# Shaping an antibody interface against NirD

The target is the nitrite reductase small subunit NirD, from Gammaproteobacteria.

Target sequence: MSWQHVCTRQDLVAGGGVAALVDGEQVALFYLPDQSPPLYAIGNRDPIGGANVLSRGIVGDVSGELVVASPLYKQHFSLLTGVCLEQGDVAVPVWEVKLDGDKVSLRPPAAALNRTGT

Starting antibody Fv, with heavy (HC) and light (LC) chains each numbered sequentially: VH: EVQLLESGGGLVQPGGSLRLSCAASGFTFSDYTMSWVRQAPGKGLEWVSSIFDYRGKTYYADSVKGRFTISRDNSKNTLYLQMNSLRAEDTAVYYCARVGYTNIYIIIPGDVWGQGTTVTVSS VL: QAVLTQPASLSASPGASASLTCTLRSGFSVGGHSIYWYQQKPGSPPQYLLRYYSDSDKQQGSGVPSRFSGSKDASANAGILLISGLQSEDEADYYCMILYGFRWVFGGGTKLTVL

The two are predicted to dock like this:
Amino acid sequence: MSWQHVCTRQDLVAGGGVAALVDGEQVALFYLPDQSPPLYAIGNRDPIGGANVLSRGIVGDVSGELVVASPLYKQHFSLLTGVCLEQGDVAVPVWEVKLDGDKVSLRPPAAALNRTGT
Amino acid sequence: EVQLLESGGGLVQPGGSLRLSCAASGFTFSDYTMSWVRQAPGKGLEWVSSIFDYRGKTYYADSVKGRFTISRDNSKNTLYLQMNSLRAEDTAVYYCARVGYTNIYIIIPGDVWGQGTTVTVSS
Amino acid sequence: QAVLTQPASLSASPGASASLTCTLRSGFSVGGHSIYWYQQKPGSPPQYLLRYYSDSDKQQGSGVPSRFSGSKDASANAGILLISGLQSEDEADYYCMILYGFRWVFGGGTKLTVL
Repeated sequence: MSWQHVCTRQDLVAGGGVAALVDGEQVALFYLPDQSPPLYAIGNRDPIGGANVLSRGIVGDVSGELVVASPLYKQHFSLLTGVCLEQGDVAVPVWEVKLDGDKVSLRPPAAALNRTGT
Repeated sequence: EVQLLESGGGLVQPGGSLRLSCAASGFTFSDYTMSWVRQAPGKGLEWVSSIFDYRGKTYYADSVKGRFTISRDNSKNTLYLQMNSLRAEDTAVYYCARVGYTNIYIIIPGDVWGQGTTVTVSS
Repeated sequence: QAVLTQPASLSASPGASASLTCTLRSGFSVGGHSIYWYQQKPGSPPQYLLRYYSDSDKQQGSGVPSRFSGSKDASANAGILLISGLQSEDEADYYCMILYGFRWVFGGGTKLTVL
């Protein structure tokens, strides 16, 4: 799977998330300029609450782990691994992300391509 | 066939070091979170460390933090555990374990295990 | 106090059923956790048996006979592994596990003897 251009650096919200649509999948894209690397991408769907809301969540730190708190039930999802801290068997897909000049590109994790909903 | 094969165990004195390896085959190694789990003689299972597939984020049990380093080389399909400052309580069989998936959202820790490699820390 | 408590041993007759419990410590609610079960025979690595979250959200390990099943007892705050129609090859150690964040938290294990 190749990299897909999804937006520019100017579309990003410092300290928060935006939603992107890539091949029919909603991706929550977070821009944290105080971090190295500064970009993180996870699936936008909160699998516990069943809605595409993670881009609207509050970014924080729980015991040194960068997380987003879902707006639905306040579960925390790791921005690095996608794992739900409160229910560790639940995770969201982690998308690869890069910034090349002003161009933001996404690539799905290879494991997500091999997992079907069927 | 999915397989995991550990090596590098042995007898070492307290304060010594060992490096364990786990050779993976039959699956796309770079797509999976990998873990080490140990079992002291006659005792239960204890999770040691995990390394995630993307960006290589690592986690450690408190009992080994600062002494053990988990790493992976995806070009060689190999998981490693560098064990430093070994103590008698580190004596165990060390298992390599894969974290599997049933769908995009549900993980199965230890869906595949290796046969283990024995580490004995003794004066 | 241990997060997960399992009885150290359990005995049952061939053809009977065994109910193996995995009790969560106060502060954890069994309803909010998937309970993973592993079988380990002497000299062998553990093998994944099954995951149970609810009757509609569970997974059986590949090749694991349907006589192995999971459930929960909310009043006891416990996960349960039921093994029906016990056979001599079911004699093994059985571990429960929950994920707590990124940590794998195992119970102490139950040695099942089939007499």

All structures and binding effects here are computed rather than measured, and they may be mistaken.

## The heavy-chain loops CDR-H2 and CDR-H3

With HC R55K, predicted binding suffers relative to the starting design. The arginine, in CDR-H2, rests against target P37 and hydrogen-bonds to the backbone of target L39. The lysine variant cannot be placed reliably on NirD. Since lysine keeps the positive charge, arginine's reach or hydrogen-bonding geometry may be what matters.

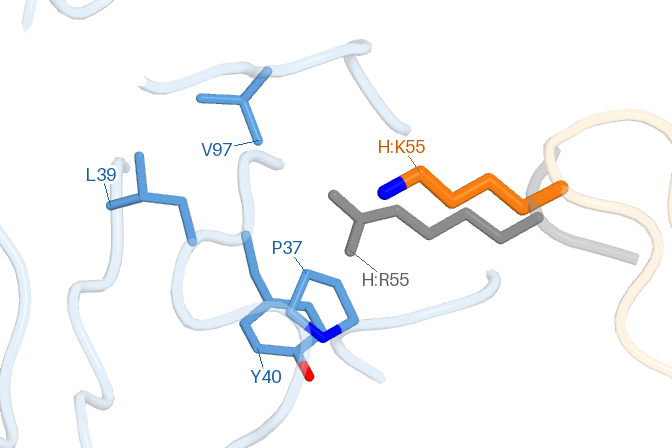
HC R55K near target P37, L39 and Y40, with the old side chain gray, the new one orange and target residues blue. Throughout, dashed lines are the polar contacts of just the one model drawn; the text counts only contacts that most of the models share.

Under HC Y105E/LC G32N, modelled binding is far worse. HC Y105, in CDR-H3, lies against target P47, V92 and P93 and pairs backbones with target A91, while LC G32 only grazes target Q87. The new contacts are uncertain. A charged glutamate seems ill suited to that nonpolar patch, but this trial cannot separate the edits.

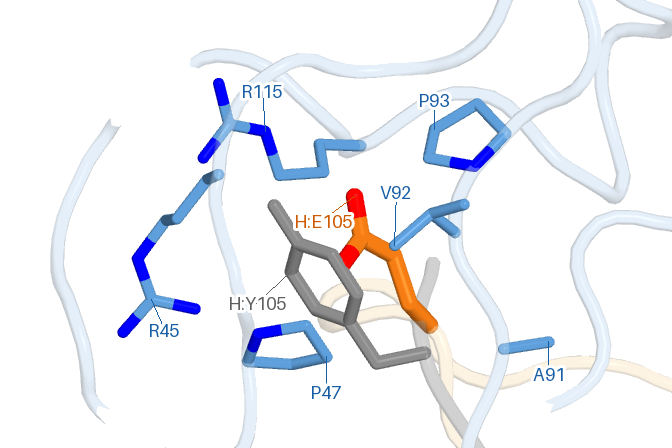
HC Y105E beside target P47, A91, V92 and P93.

In the HC Y59A variant, predicted recognition of NirD is poorer. This CDR-H2 tyrosine hydrogen-bonds to target E65 and presses against both E65 and T81. No dependable structure emerges, but alanine lacks the ring and hydroxyl needed to make those contacts.

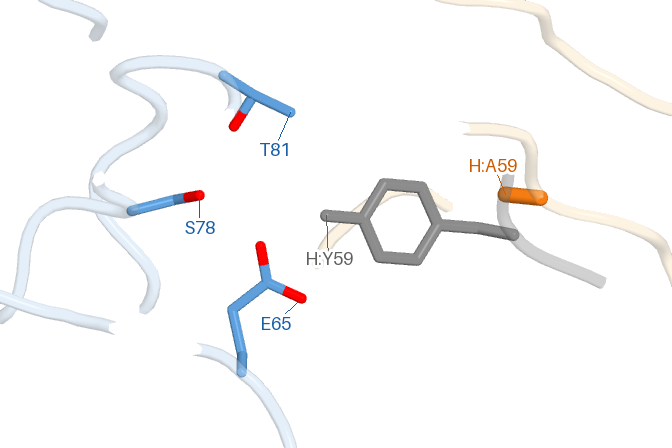
HC Y59A with target E65, S78 and T81.

The HC F52Q variant is expected to lose affinity. The phenylalanine, also in CDR-H2, covers target T81 and V83. Where glutamine would sit is unclear, though a flexible polar amide probably matches their methyl groups less well than a ring does.

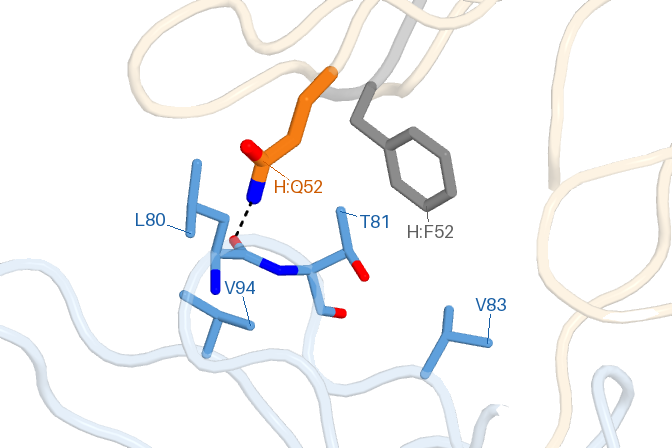
HC F52Q among target L80, T81, V83 and V94.

HC Y105I is predicted to be highly detrimental to binding. The model cannot settle on a bound arrangement, even though isoleucine is nonpolar. Hydrophobicity alone therefore seems insufficient: target P47 and P93 may favor tyrosine's flat face, as prolines often do. The starting design remains the best so far.

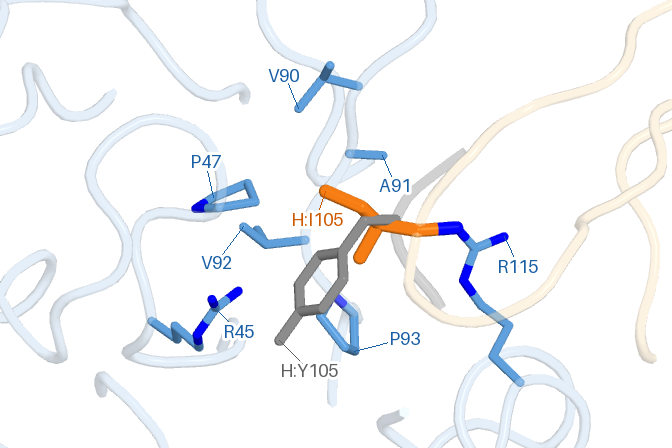
HC Y105I with target R45, P47, V92 and P93.

## The target loop around D89

With LC S34K, computed binding suffers badly. The small CDR-L1 serine sits against target D89 and hydrogen-bonds to it. Lysine could in principle pair with that aspartate, yet the variant has no trustworthy placement. A likely explanation is too little room for a long side chain.

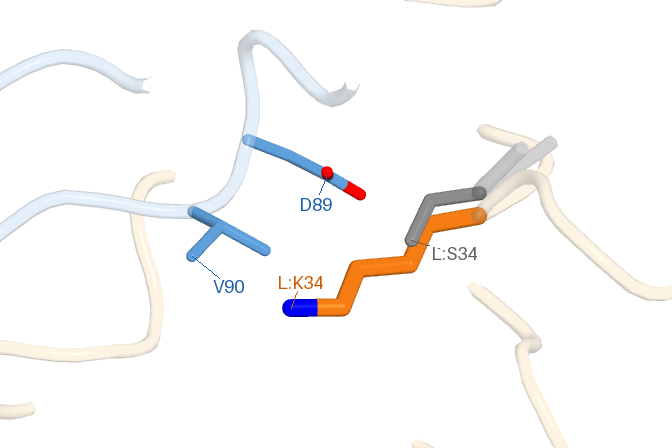
LC S34K next to target D89 and V90.

Under LC Y53V, predicted binding is worse. The CDR-L2 tyrosine leans on target Q87. A short, branched valine may fail to reach it or may alter its own loop, but the variant's structure is too uncertain to tell.

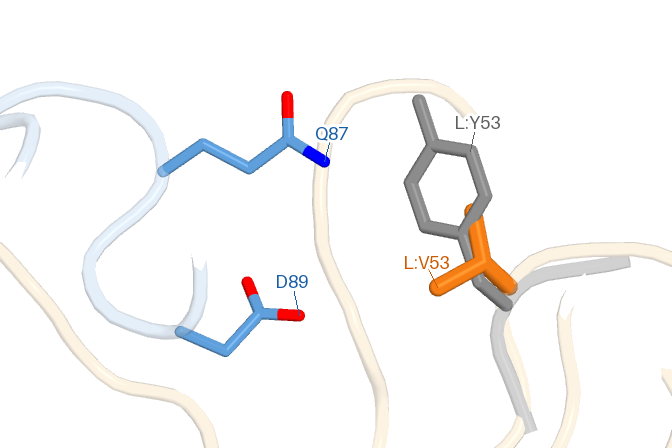
LC Y53V near target Q87 and D89.

In the HC I106V/LC H33Y variant, modelled recognition is far poorer than in the best design so far. HC I106 only brushes target D89 and V90, and LC H33 scarcely reaches target E86. With no reliable picture of the variant, these faint contacts do not explain the loss, and neither edit can be singled out.

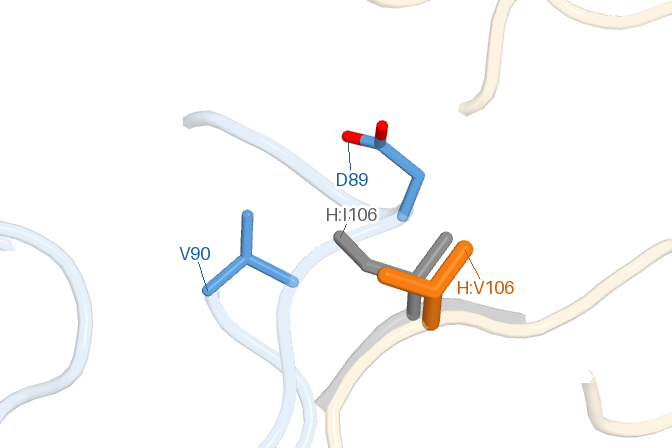
HC I106V beside target D89 and V90.

The LC L99A variant is expected to gain a great deal of affinity. Like the leucine, this CDR-L3 alanine nestles against target G88 and D89, but it adds a backbone-to-backbone hydrogen bond with G88. Removing bulk plausibly lets the two main chains approach.

Elsewhere, HC K57 gains a salt bridge to target E65, HC Y105 reaches target R45, and HC R55 shifts from target P37 to Y40. The gain comes despite LC R51 losing its salt bridge to target D89 and LC Y53 leaving target Q87. LC L99A is carried forward.

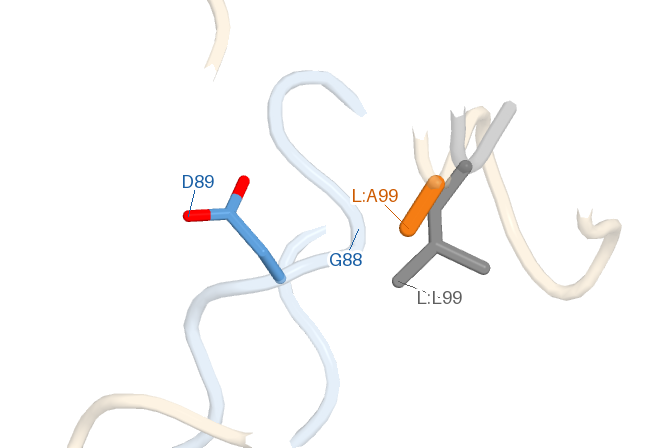
LC L99A with target G88 and D89.

## CDR-H2 along target L39 and T81

HC R55G is predicted to be detrimental relative to the best design so far. Arginine here hydrogen-bonds to the backbone of target L39 and touches target Y40, whereas glycine holds no lasting contact. Lost reach or a looser loop could be responsible.

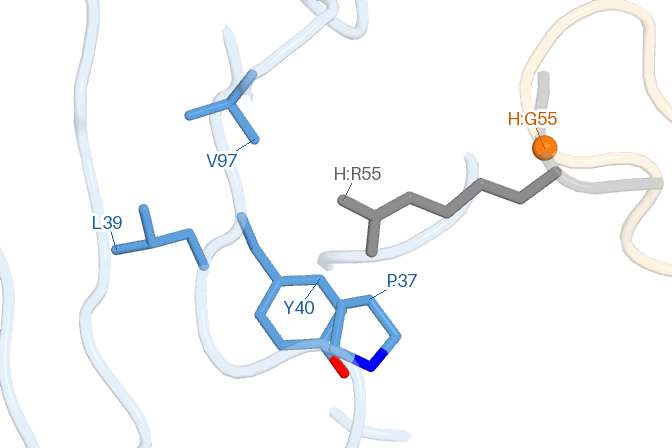
HC R55G near target P37, L39 and Y40.

With HC K57Y, computed binding is essentially unaffected. Tyrosine keeps lysine's contacts with target L80 and T81 but gives up the salt bridge to target E65. HC I106 now meets target V90 and LC F102 meets target T81, while HC R55 loses its contacts and LC S34 sits less snugly on target D89. These shifts may cancel, and the edit is not kept.

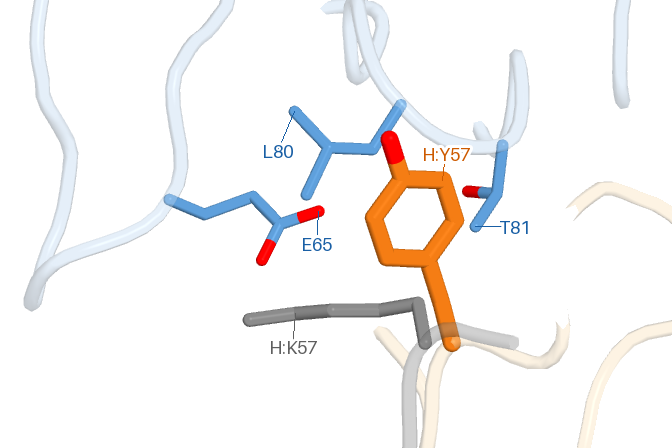
HC K57Y beside target E65, L80 and T81.

Under HC R55A, modelled binding is worse. Alanine makes no steady contact in place of those with target L39 and Y40, and LC S34 again loses its close fit against target D89. Lysine, glycine and alanine all fall short, suggesting a preference for arginine itself. Its contacts may not be the whole reason, since the previous trial loses them at no net cost.

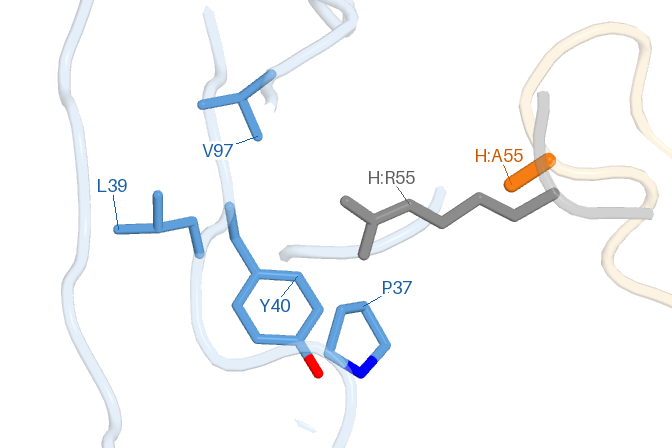
HC R55A with target P37, L39 and Y40.

In the HC F52L/HC K57F variant, predicted recognition is far poorer. The edits replace both the ring over target T81 and V83 and the lysine paired with target E65, and no convincing complex results. Earlier trials cast suspicion on HC F52L, because HC 57 tolerates a tyrosine ring while HC 52 does poorly with glutamine, but neither edit is tested alone.

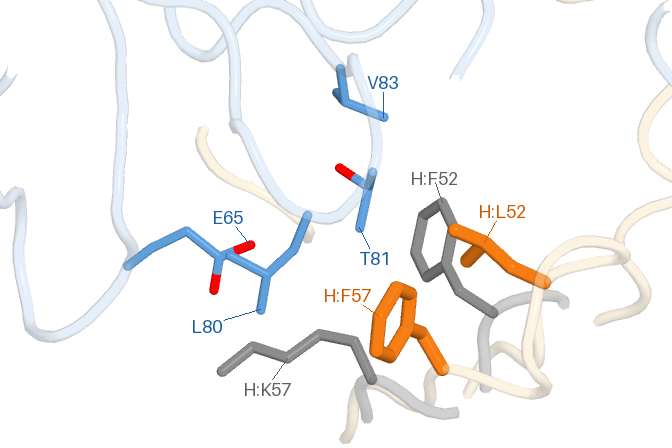
HC F52L/HC K57F among target E65, L80, T81 and V83.

## The surface around target T81 and V94

The LC F102H variant is expected to gain affinity. The CDR-L3 phenylalanine touches target E65, S78, V83 and L85. Histidine keeps E65 and V83, and also contacts and hydrogen-bonds to target T81. A smaller, polar ring seems to suit this partly polar patch, even though the HC K57 salt bridge and the close fit of LC S34 are lost. The edit joins LC L99A in the best design so far.

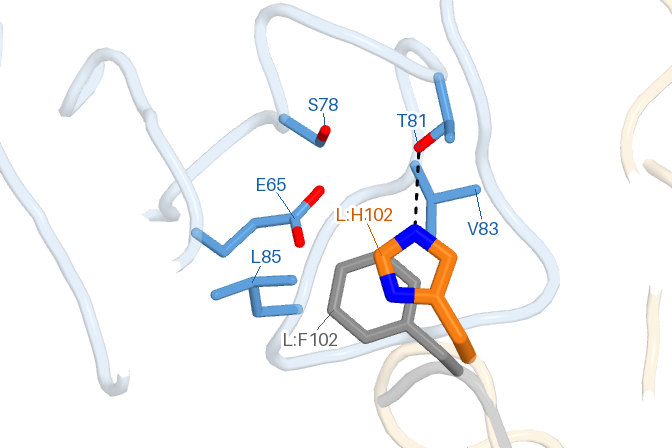
LC F102H with target E65, S78, T81, V83 and L85.

HC D53Y/HC K57Y is predicted to be beneficial for binding. HC D53 hardly reaches target A111, whereas tyrosine lies against target P109 and A111 and hydrogen-bonds to the backbone of target V94. HC Y57 retains contact with target L80 but not T81.

Nearby, HC F52 moves from target V83 to V94, HC Y54 hydrogen-bonds to the backbone of target V97, and HC R55 regains target P37. HC Y101 loses a hydrogen bond to target R115. HC K57Y alone is neutral on an earlier background, which hints at a role for HC D53Y without isolating it. Both edits are kept.

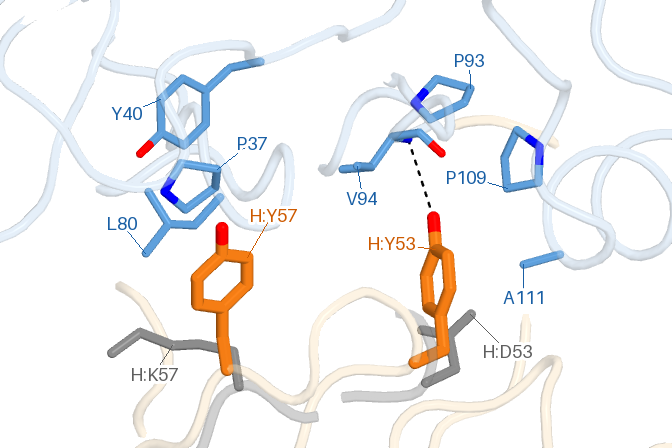
HC D53Y/HC K57Y near target L80, V94, P109 and A111.

## The whole interface

The best design overall carries HC D53Y/HC K57Y/LC L99A/LC F102H and is predicted to bind far better than the start.

Its sequence: VH: EVQLLESGGGLVQPGGSLRLSCAASGFTFSDYTMSWVRQAPGKGLEWVSSIFYYRGYTYYADSVKGRFTISRDNSKNTLYLQMNSLRAEDTAVYYCARVGYTNIYIIIPGDVWGQGTTVTVSS VL: QAVLTQPASLSASPGASASLTCTLRSGFSVGGHSIYWYQQKPGSPPQYLLRYYSDSDKQQGSGVPSRFSGSKDASANAGILLISGLQSEDEADYYCMIAYGHRWVFGGGTKLTVL

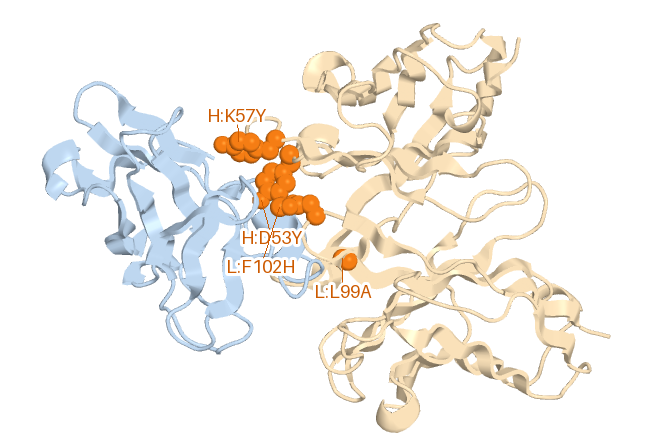
The whole final complex, with NirD pale blue, the antibody pale orange and side chains that differ from the start as orange spheres.

On the heavy chain, the predictions favor aromatic rings: HC Y105 against target P47 and P93, HC F52 over target T81, and HC Y59 hydrogen-bonded to target E65. Tyrosine also appears to suit HC 53, beside target P109. Arginine is preferred at HC 55, while HC 57 accepts lysine or tyrosine.

On the light chain, they favor small residues against target G88 and D89, namely alanine at LC 99 and serine at LC 34. They also favor histidine at LC 102, within hydrogen-bonding reach of target T81, and tyrosine over valine at LC 53.

The predictions argue against removing the heavy-chain rings, shortening HC R55 or crowding target D89, even with an opposite charge. Close fit and backbone hydrogen bonds appear to matter more to NirD than salt bridges do.